Substitutions in a minibinder against D-tyrosyl-tRNA(Tyr) deacylase

The target was D-tyrosyl-tRNA(Tyr) deacylase from Pseudomonadota.

Target sequence: MQALAQRVSSAKIHIDSKVYSSINRGVLAYVCFEKDDSEEVIEKFIHKIINFSFFKGDRGVMSASLKEIKGELMIVSQFTLSAVTNKGNKPSFHKSAGAEKAENLYDLLIKRLNEYQIHFQSGVFGSDMDIHSVNAGPVTFSFKI

Starting binder: SNRWITLLRFFKLGGQIASLEIIKFGEELTAETAFTKGGEMHYIEVKAHKDDPEKLLAKLEKELKKYLNEAEVAQVIKSARELAEQVLAS

Modelled complex:
């Protein structure tokens, strides 16, 4: 599983030219599931995204987590993320999960996030979407899980 | 407080999911697009000055024509113009 996480002051998803969901201060995460991914990567991702020190806290400019600031999380499944994250190299599609598996893992991720006490929003897998975001920093991290 | 404004569109191109991203950061516009054609994923990145969005679109169109037919190129360019206008208005 690969993810690209951006610290944002705001992010919005538009579907059919209407706001579908939005967050204020928080993290926008683009996620891409891989062929050999299982349920295990979902829990590892959630723990990573909640606990990683994206934000300014009492101990420095990168010392507070999403959970600690009570920030919001936006999850977007990006089928083509593996291509974007491999800039300067030929994209590898052999690692990406097929659409059915990717959708199943995405649905499971959303289900698991609902069991955590965090404020999150998501897009709609496979739908045409516009994502509007303002990076805060910029602060961007790639995770391979 | 650097402002990095991004508009990312997911859409269907030839029946498969494609992405188009327009980024404004400082004086620069970047267009990034990924799409499937002939069973292969293609990635294009072009840049222009924020005051010359038509140059960005012209560079993008030139690269797209290497892979896509006229109708597909027009679809991507229409989207790119829409997103560039929104980003520049932000």
């Amino acid at each position: 599983m690969q993810a690209l996480a951006q610290r944002v002051s705001s992010a919005k998803i538009h579907i059919d030219s209407k706001v579908y969901s939005s967050i204020n201060r928080g993290v926008l995460a683009y996620v891409c599931f891989e062929k050999d991914d299982s349920e295990e990567v979902i829990e590892k991702f959630i723990h990573k995204i909640i606990n990683f020190s994206f934000f300014k806290g009492d101990r420095g400019v990168m010392s507070a987590s999403l959970k600690e600031i009570k920030g919001e999380l936006m999850i977007v499944s990006q089928f083509t993320l593996s291509a974007v994250t491999n800039k300067g190299n030929k994209p590898s599609f052999h690692k990406s999960a097929g659409a059915e598996k990717a959708e199943n893992l995405y649905d499971l991720l959303i289900k698991r996030l609902n069991e955590y006490q965090i404020h999150f929003q998501s897009g709609v897998f496979g739908s045409d979407m516009d994502i509007h975001s303002v990076n805060a920093g910029p602060v961007t991290f790639s995770f391979k899980i | 407080s650097n402002r990095w404004i991004t508009l990312l569109r997911f859409f269907k191109l030839g029946g498969q999911i494609a992405s188009l991203e327009i980024i404004k950061f400082g004086e620069e516009l970047t267009a990034e697009t990924a799409f499937t054609k002939g069973g292969e994923m293609h990635y294009i990145e072009v840049k222009a000055h924020k005051d010359d969005p038509e140059k960005l679109l012209a560079k993008l169109e030139k690269e797209l024509k290497k892979y896509l037919n006229e109708a597909e190129v027009a679809q991507v360019i229409k989207s790119a113009r829409e997103l560039a206008e929104q980003v520049l208005a932000s």

Every structure and outcome here was predicted by a model, and none was measured experimentally.

1. F11L changed a residue in the binder's first strand that only grazed target D128. The prediction suggested far poorer binding, and the starting design remained the parent. The mutant could not be placed reliably on the target. So light a contact did not explain the loss, though the aromatic ring may have supported the strand.

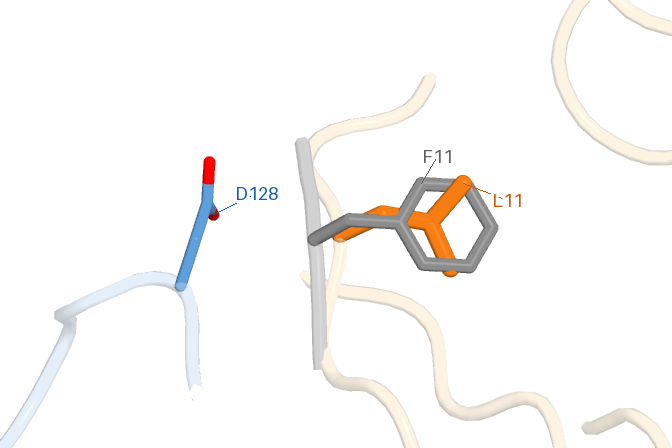
F11L near target D128, with the old side chain gray, the new one orange and target residues blue. These views use one predicted model apiece and draw its polar contacts as dashes; the description keeps to bonds found in a majority of the models.

2. T6S removed a methyl group from a first-strand residue that shared a backbone hydrogen bond with target S133. The mutant behaved as an improved binder in the model and became the parent. S6 kept that bond, and binder F10 gained contact with target Y30, so the smaller side chain may have let the strand settle better.

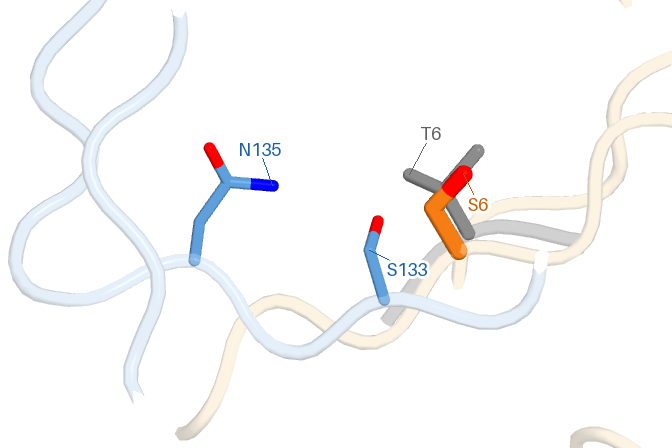
T6S beside target S133 and N135.

3. I17W enlarged a second-strand residue that rested against target F79. Predicted affinity showed no real departure from the parent, which was kept. W17 lay against target T80, G126 and D128 instead, and binder F10 reached target L81, apparently an even trade.

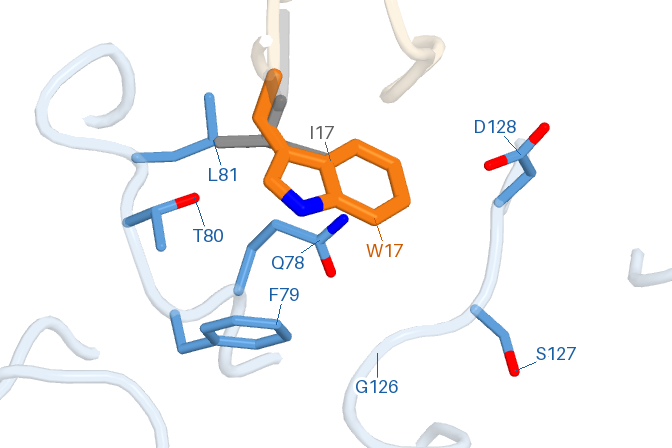
I17W with target F79, T80, G126 and D128.

4. M41L altered a fourth-strand residue lying against target T80 and P91. The mutant's computed binding paralleled the parent's, and M41 stayed. Leucine only brushed target P91 and F93, suggesting some tolerance for looser packing here.

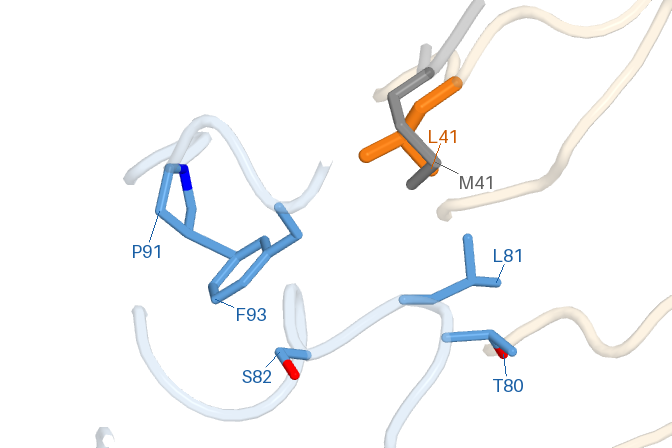
M41L with target T80, P91 and F93.

5. I5R/S90N changed a first-strand residue in light contact with target S133 and V134, and the binder's last residue, which had no lasting contact. The predicted effect on binding was unfavorable, and both were dropped. R5 grazed only target S133, and N90 stayed free. Losing a strand-favoring isoleucine may have mattered, but neither substitution was tested alone.

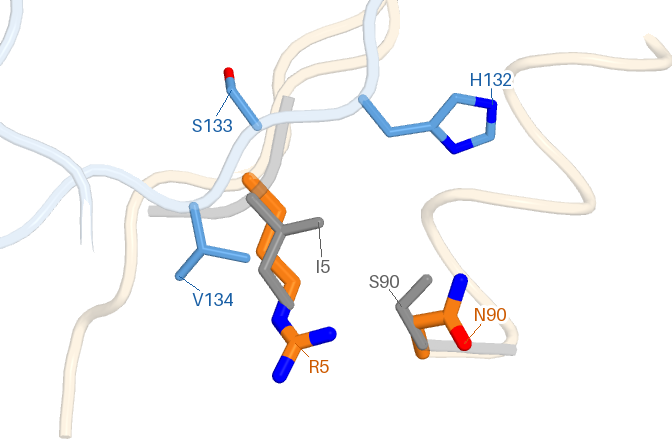
I5R/S90N with target H132, S133 and V134.

6. S6A/M41A trimmed the serine paired with target S133 and the methionine touching target T80 and P91. Modelling suggested poorer binding, so the parent stood. A6 kept the backbone bond, while A41 met target F93 instead. The cost could have come from the missing hydroxyl, the reduced hydrophobic bulk or both.

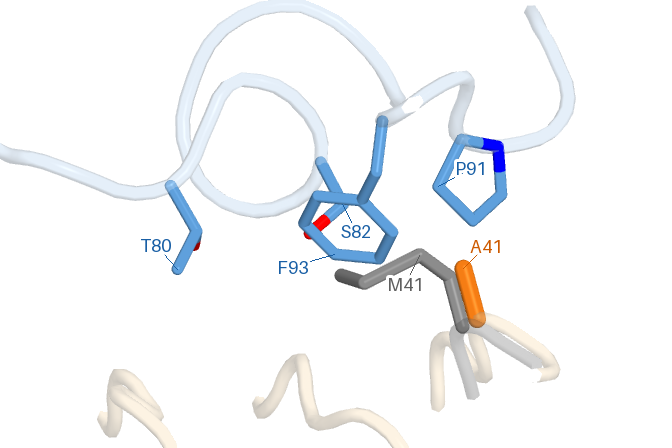
M41A with target T80, P91 and F93.

7. F11Y/I17P changed the residues that grazed target D128 and leaned on target F79, respectively. The mutant was predicted to be a greatly improved binder, and both substitutions were carried forward. Y11 and P17 kept those contacts, while binder K12 gained a hydrogen bond to the target G126 backbone and a salt bridge with target D128. The pair may have seated K12 better against this loop, though neither could be credited alone.

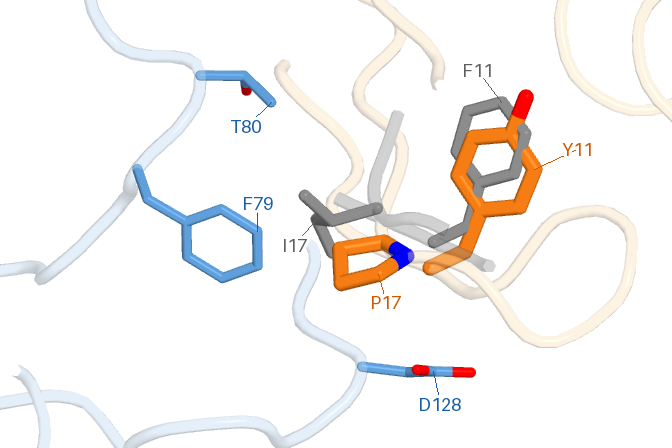
F11Y/I17P with target F79, T80 and D128.

8. F25I/E40P replaced a second-strand ring resting on target P138 and a fourth-strand residue with no stable target partner. Expected affinity stayed near the parent's, and neither was kept. Neither new residue held a contact with the target, which suggested that the ring's packing was dispensable in this setting.

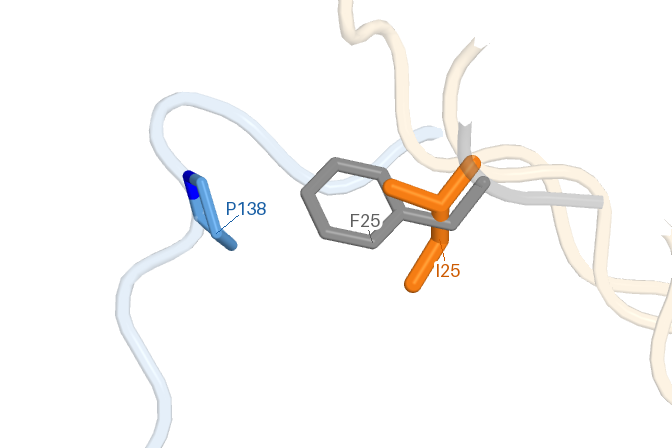
F25I near target P138.

9. W4Q/L7I altered the first strand, where W4 paired with the target N135 backbone and covered target N135 and P138, and L7 touched target H132. The mutant outperformed the parent in predicted binding and replaced it. Q4 retained the backbone bond and the contact with target P138, I7 touched both target D130 and H132, and binder S6 gained a hydrogen bond to target S133. Beta-branched isoleucine may have steadied the strand pairing, but its effect was not isolated.

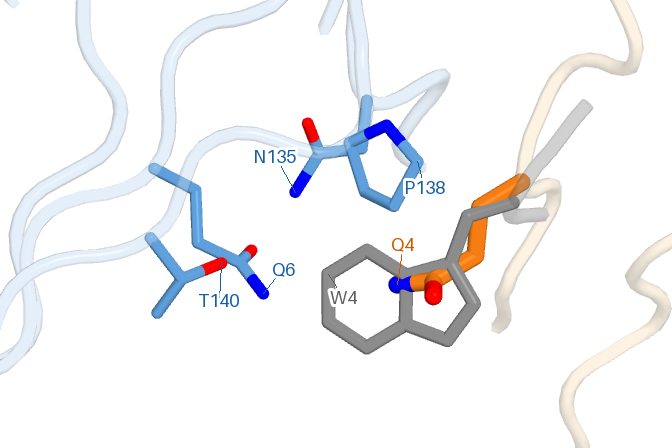
W4Q with target Q6, N135 and P138.

10. F10M/P17I changed first-strand F10, which paired with the target M129 backbone and nestled among target Y30, V76, Q78 and I131, along with the proline on target F79. The computed effect on binding was neutral, and the parent stayed. M10 lost target Y30 and V76, and I17 still met target F79. Binder S19 and A34 gained contacts with target T80, as did binder Y43 with target V84, perhaps compensating.

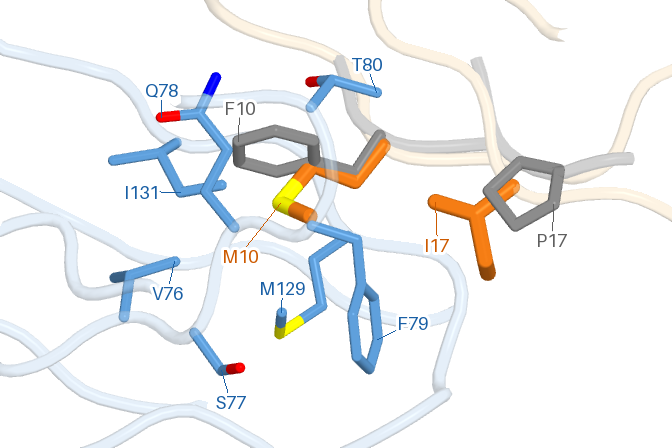
F10M/P17I with target V76, Q78, F79, M129 and I131.

11. S19E/Y43D put acids at second-strand S19, which had no lasting contact, and fourth-strand Y43, which skimmed target A83 and P91. The model suggested unchanged binding, and neither was adopted. E19 grazed target Q78, T80 and A83, and D43 hydrogen-bonded to target N86. Binder F10 gained packing with target M129 while binder Q4 left target P138, so gains and losses may have cancelled.

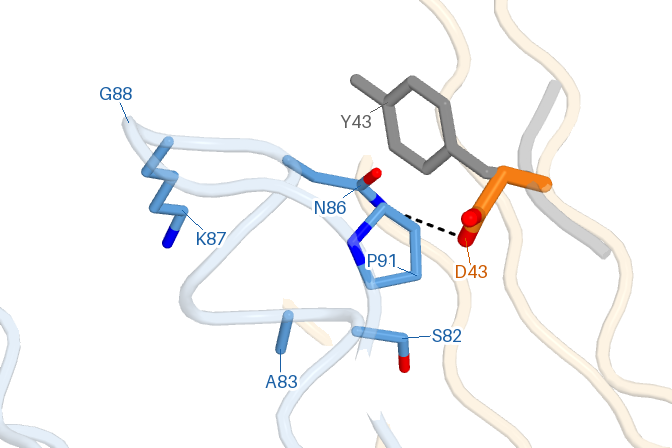
Y43D with target A83, N86 and P91.

12. T36I changed a third-strand residue at the fringe of target F93. The mutant was modelled as equivalent to the parent and was set aside. I36 settled against target F79 and F93, a reasonable hydrophobic match, so the contacts did not explain the lack of benefit.

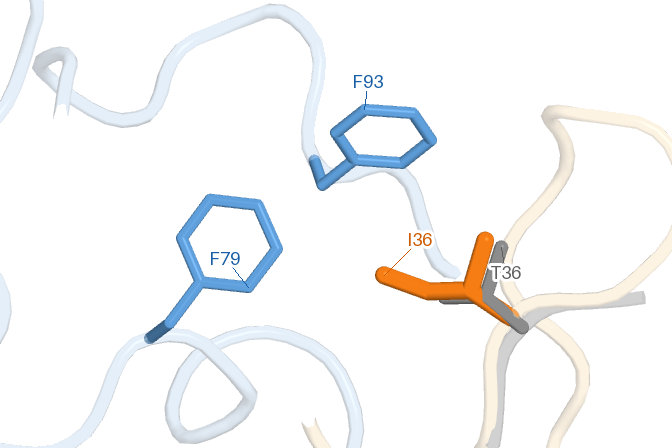
T36I with target F79 and F93.

13. E32Y/Y43E replaced third-strand E32, in faint contact with target K87, and the tyrosine skimming target A83 and P91. Predicted affinity was essentially that of the parent, which was retained. Y32 hydrogen-bonded to the target S82 backbone and touched target N86, while E43 brushed target S82. Binder S6 lost its extra bond to target S133, possibly offsetting these gains.

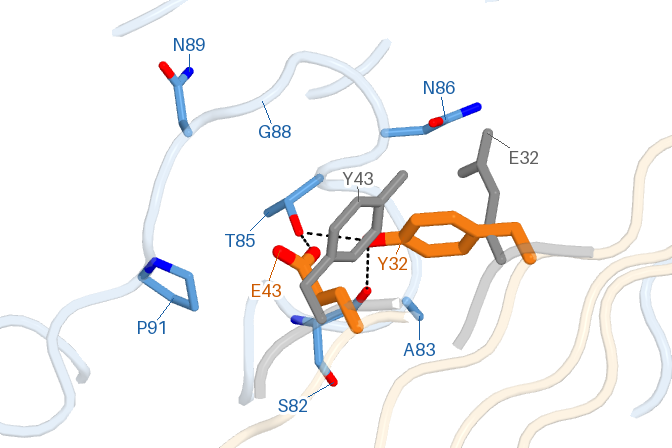
E32Y/Y43E with target S82, A83, N86 and P91.

14. Q4Y put a ring on the residue that paired with target N135 and touched target P138. Computed binding matched the parent's, and Q4 stayed. Y4 added packing against target N135, but binder S6 lost its extra bond to target S133. That bond had also been absent with W4, hinting that a ring here interfered with it.

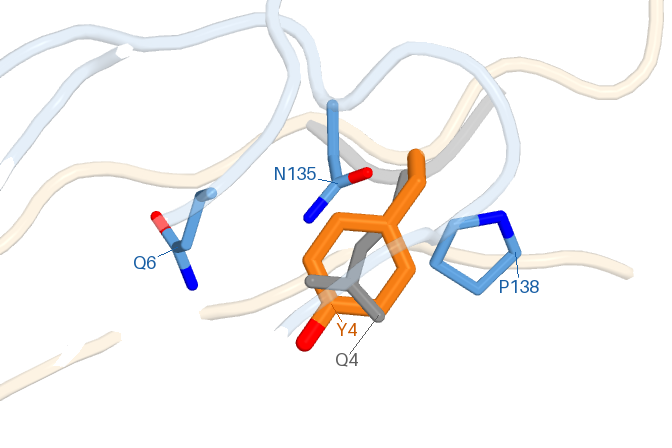
Q4Y with target Q6, N135 and P138.

15. F10Q put an amide in place of the ring lying among target Y30, V76, Q78 and I131. The predicted effect on binding was favorable, and this mutant became the parent. Q10 kept the pairing with target M129 and the packing with target I131, and hydrogen-bonded to the target S77 backbone. Binder S19 and A34 engaged target T80, and binder Y43 met target V84, but that had also happened in the neutral F10M/P17I. The likelier cause was therefore the new bond to target S77, which neither a phenylalanine nor a methionine side chain could supply.

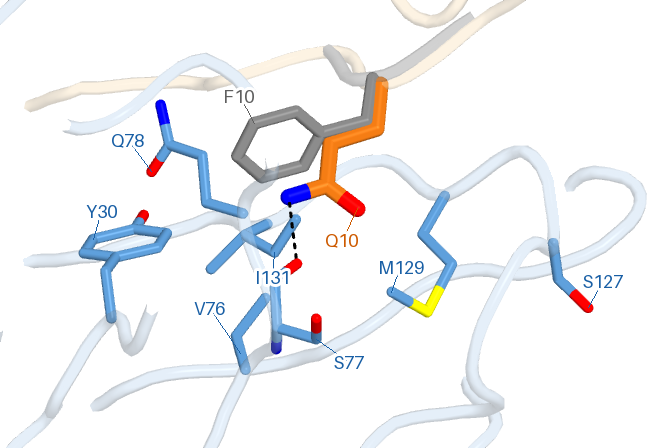
F10Q with target Y30, S77, M129 and I131.

16. L8I/F25K changed first-strand L8, which touched target Y30 and paired with the target I131 backbone, and the ring on target P138. The calculation suggested poorer binding, and both were dropped. I8 kept its contacts, but neither K25 nor binder Q4 held on to target P138. Since F25I/E40P had been tolerated, losing the ring alone seemed an insufficient reason. The added charge, the fuller uncovering of target P138 or the shape of I8 may have contributed.

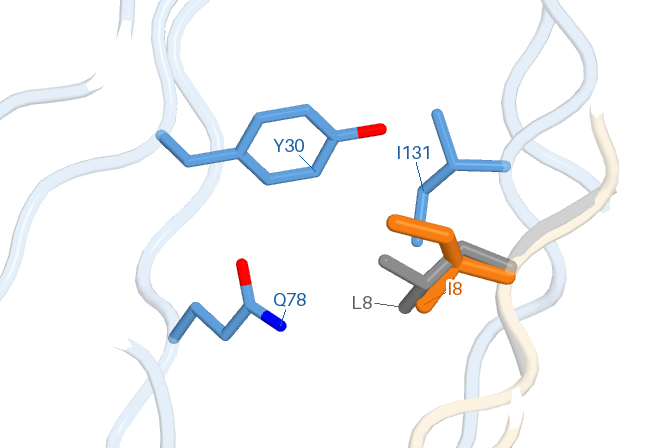
L8I with target Y30, Q78 and I131.

The best design was mutant 15, carrying W4Q/T6S/L7I/F10Q/F11Y/I17P, and it was predicted to bind far better than the start.

Final binder: SNRQISILRQYKLGGQPASLEIIKFGEELTAETAFTKGGEMHYIEVKAHKDDPEKLLAKLEKELKKYLNEAEVAQVIKSARELAEQVLAS

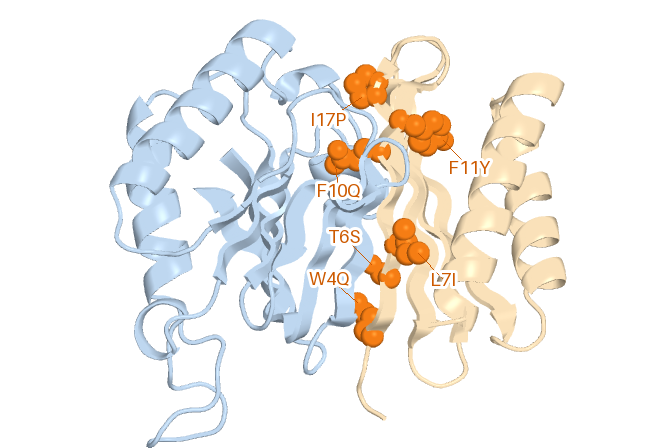
The final complex, with the target pale blue, the binder pale orange and side chains that differ from the start as orange spheres.

Overall, the predictions favored a binder strand paired through positions 4, 6, 8 and 10 with the backbone of target N135, S133, I131 and M129. They preferred a small serine at 6 and a hydrogen-bonding glutamine at 10, with Q4/I7 and Y11/P17 each favored as a pair. In the best design, hydrophobic L8 met target Y30, and basic R9 and K12 formed salt bridges with target D130 and D128. Beside that strand, binder P17, M41 and Y43 covered a surface including target F79, A83, V84 and F93, while binder F25 lay on target P138 and binder E45 paired with target K87.

The predictions argued most strongly against replacing the aromatic residue at binder position 11 with leucine, and also against I5R/S90N, S6A/M41A and L8I/F25K. Extra packing alone, as with I17W, T36I or Q4Y, brought no predicted gain.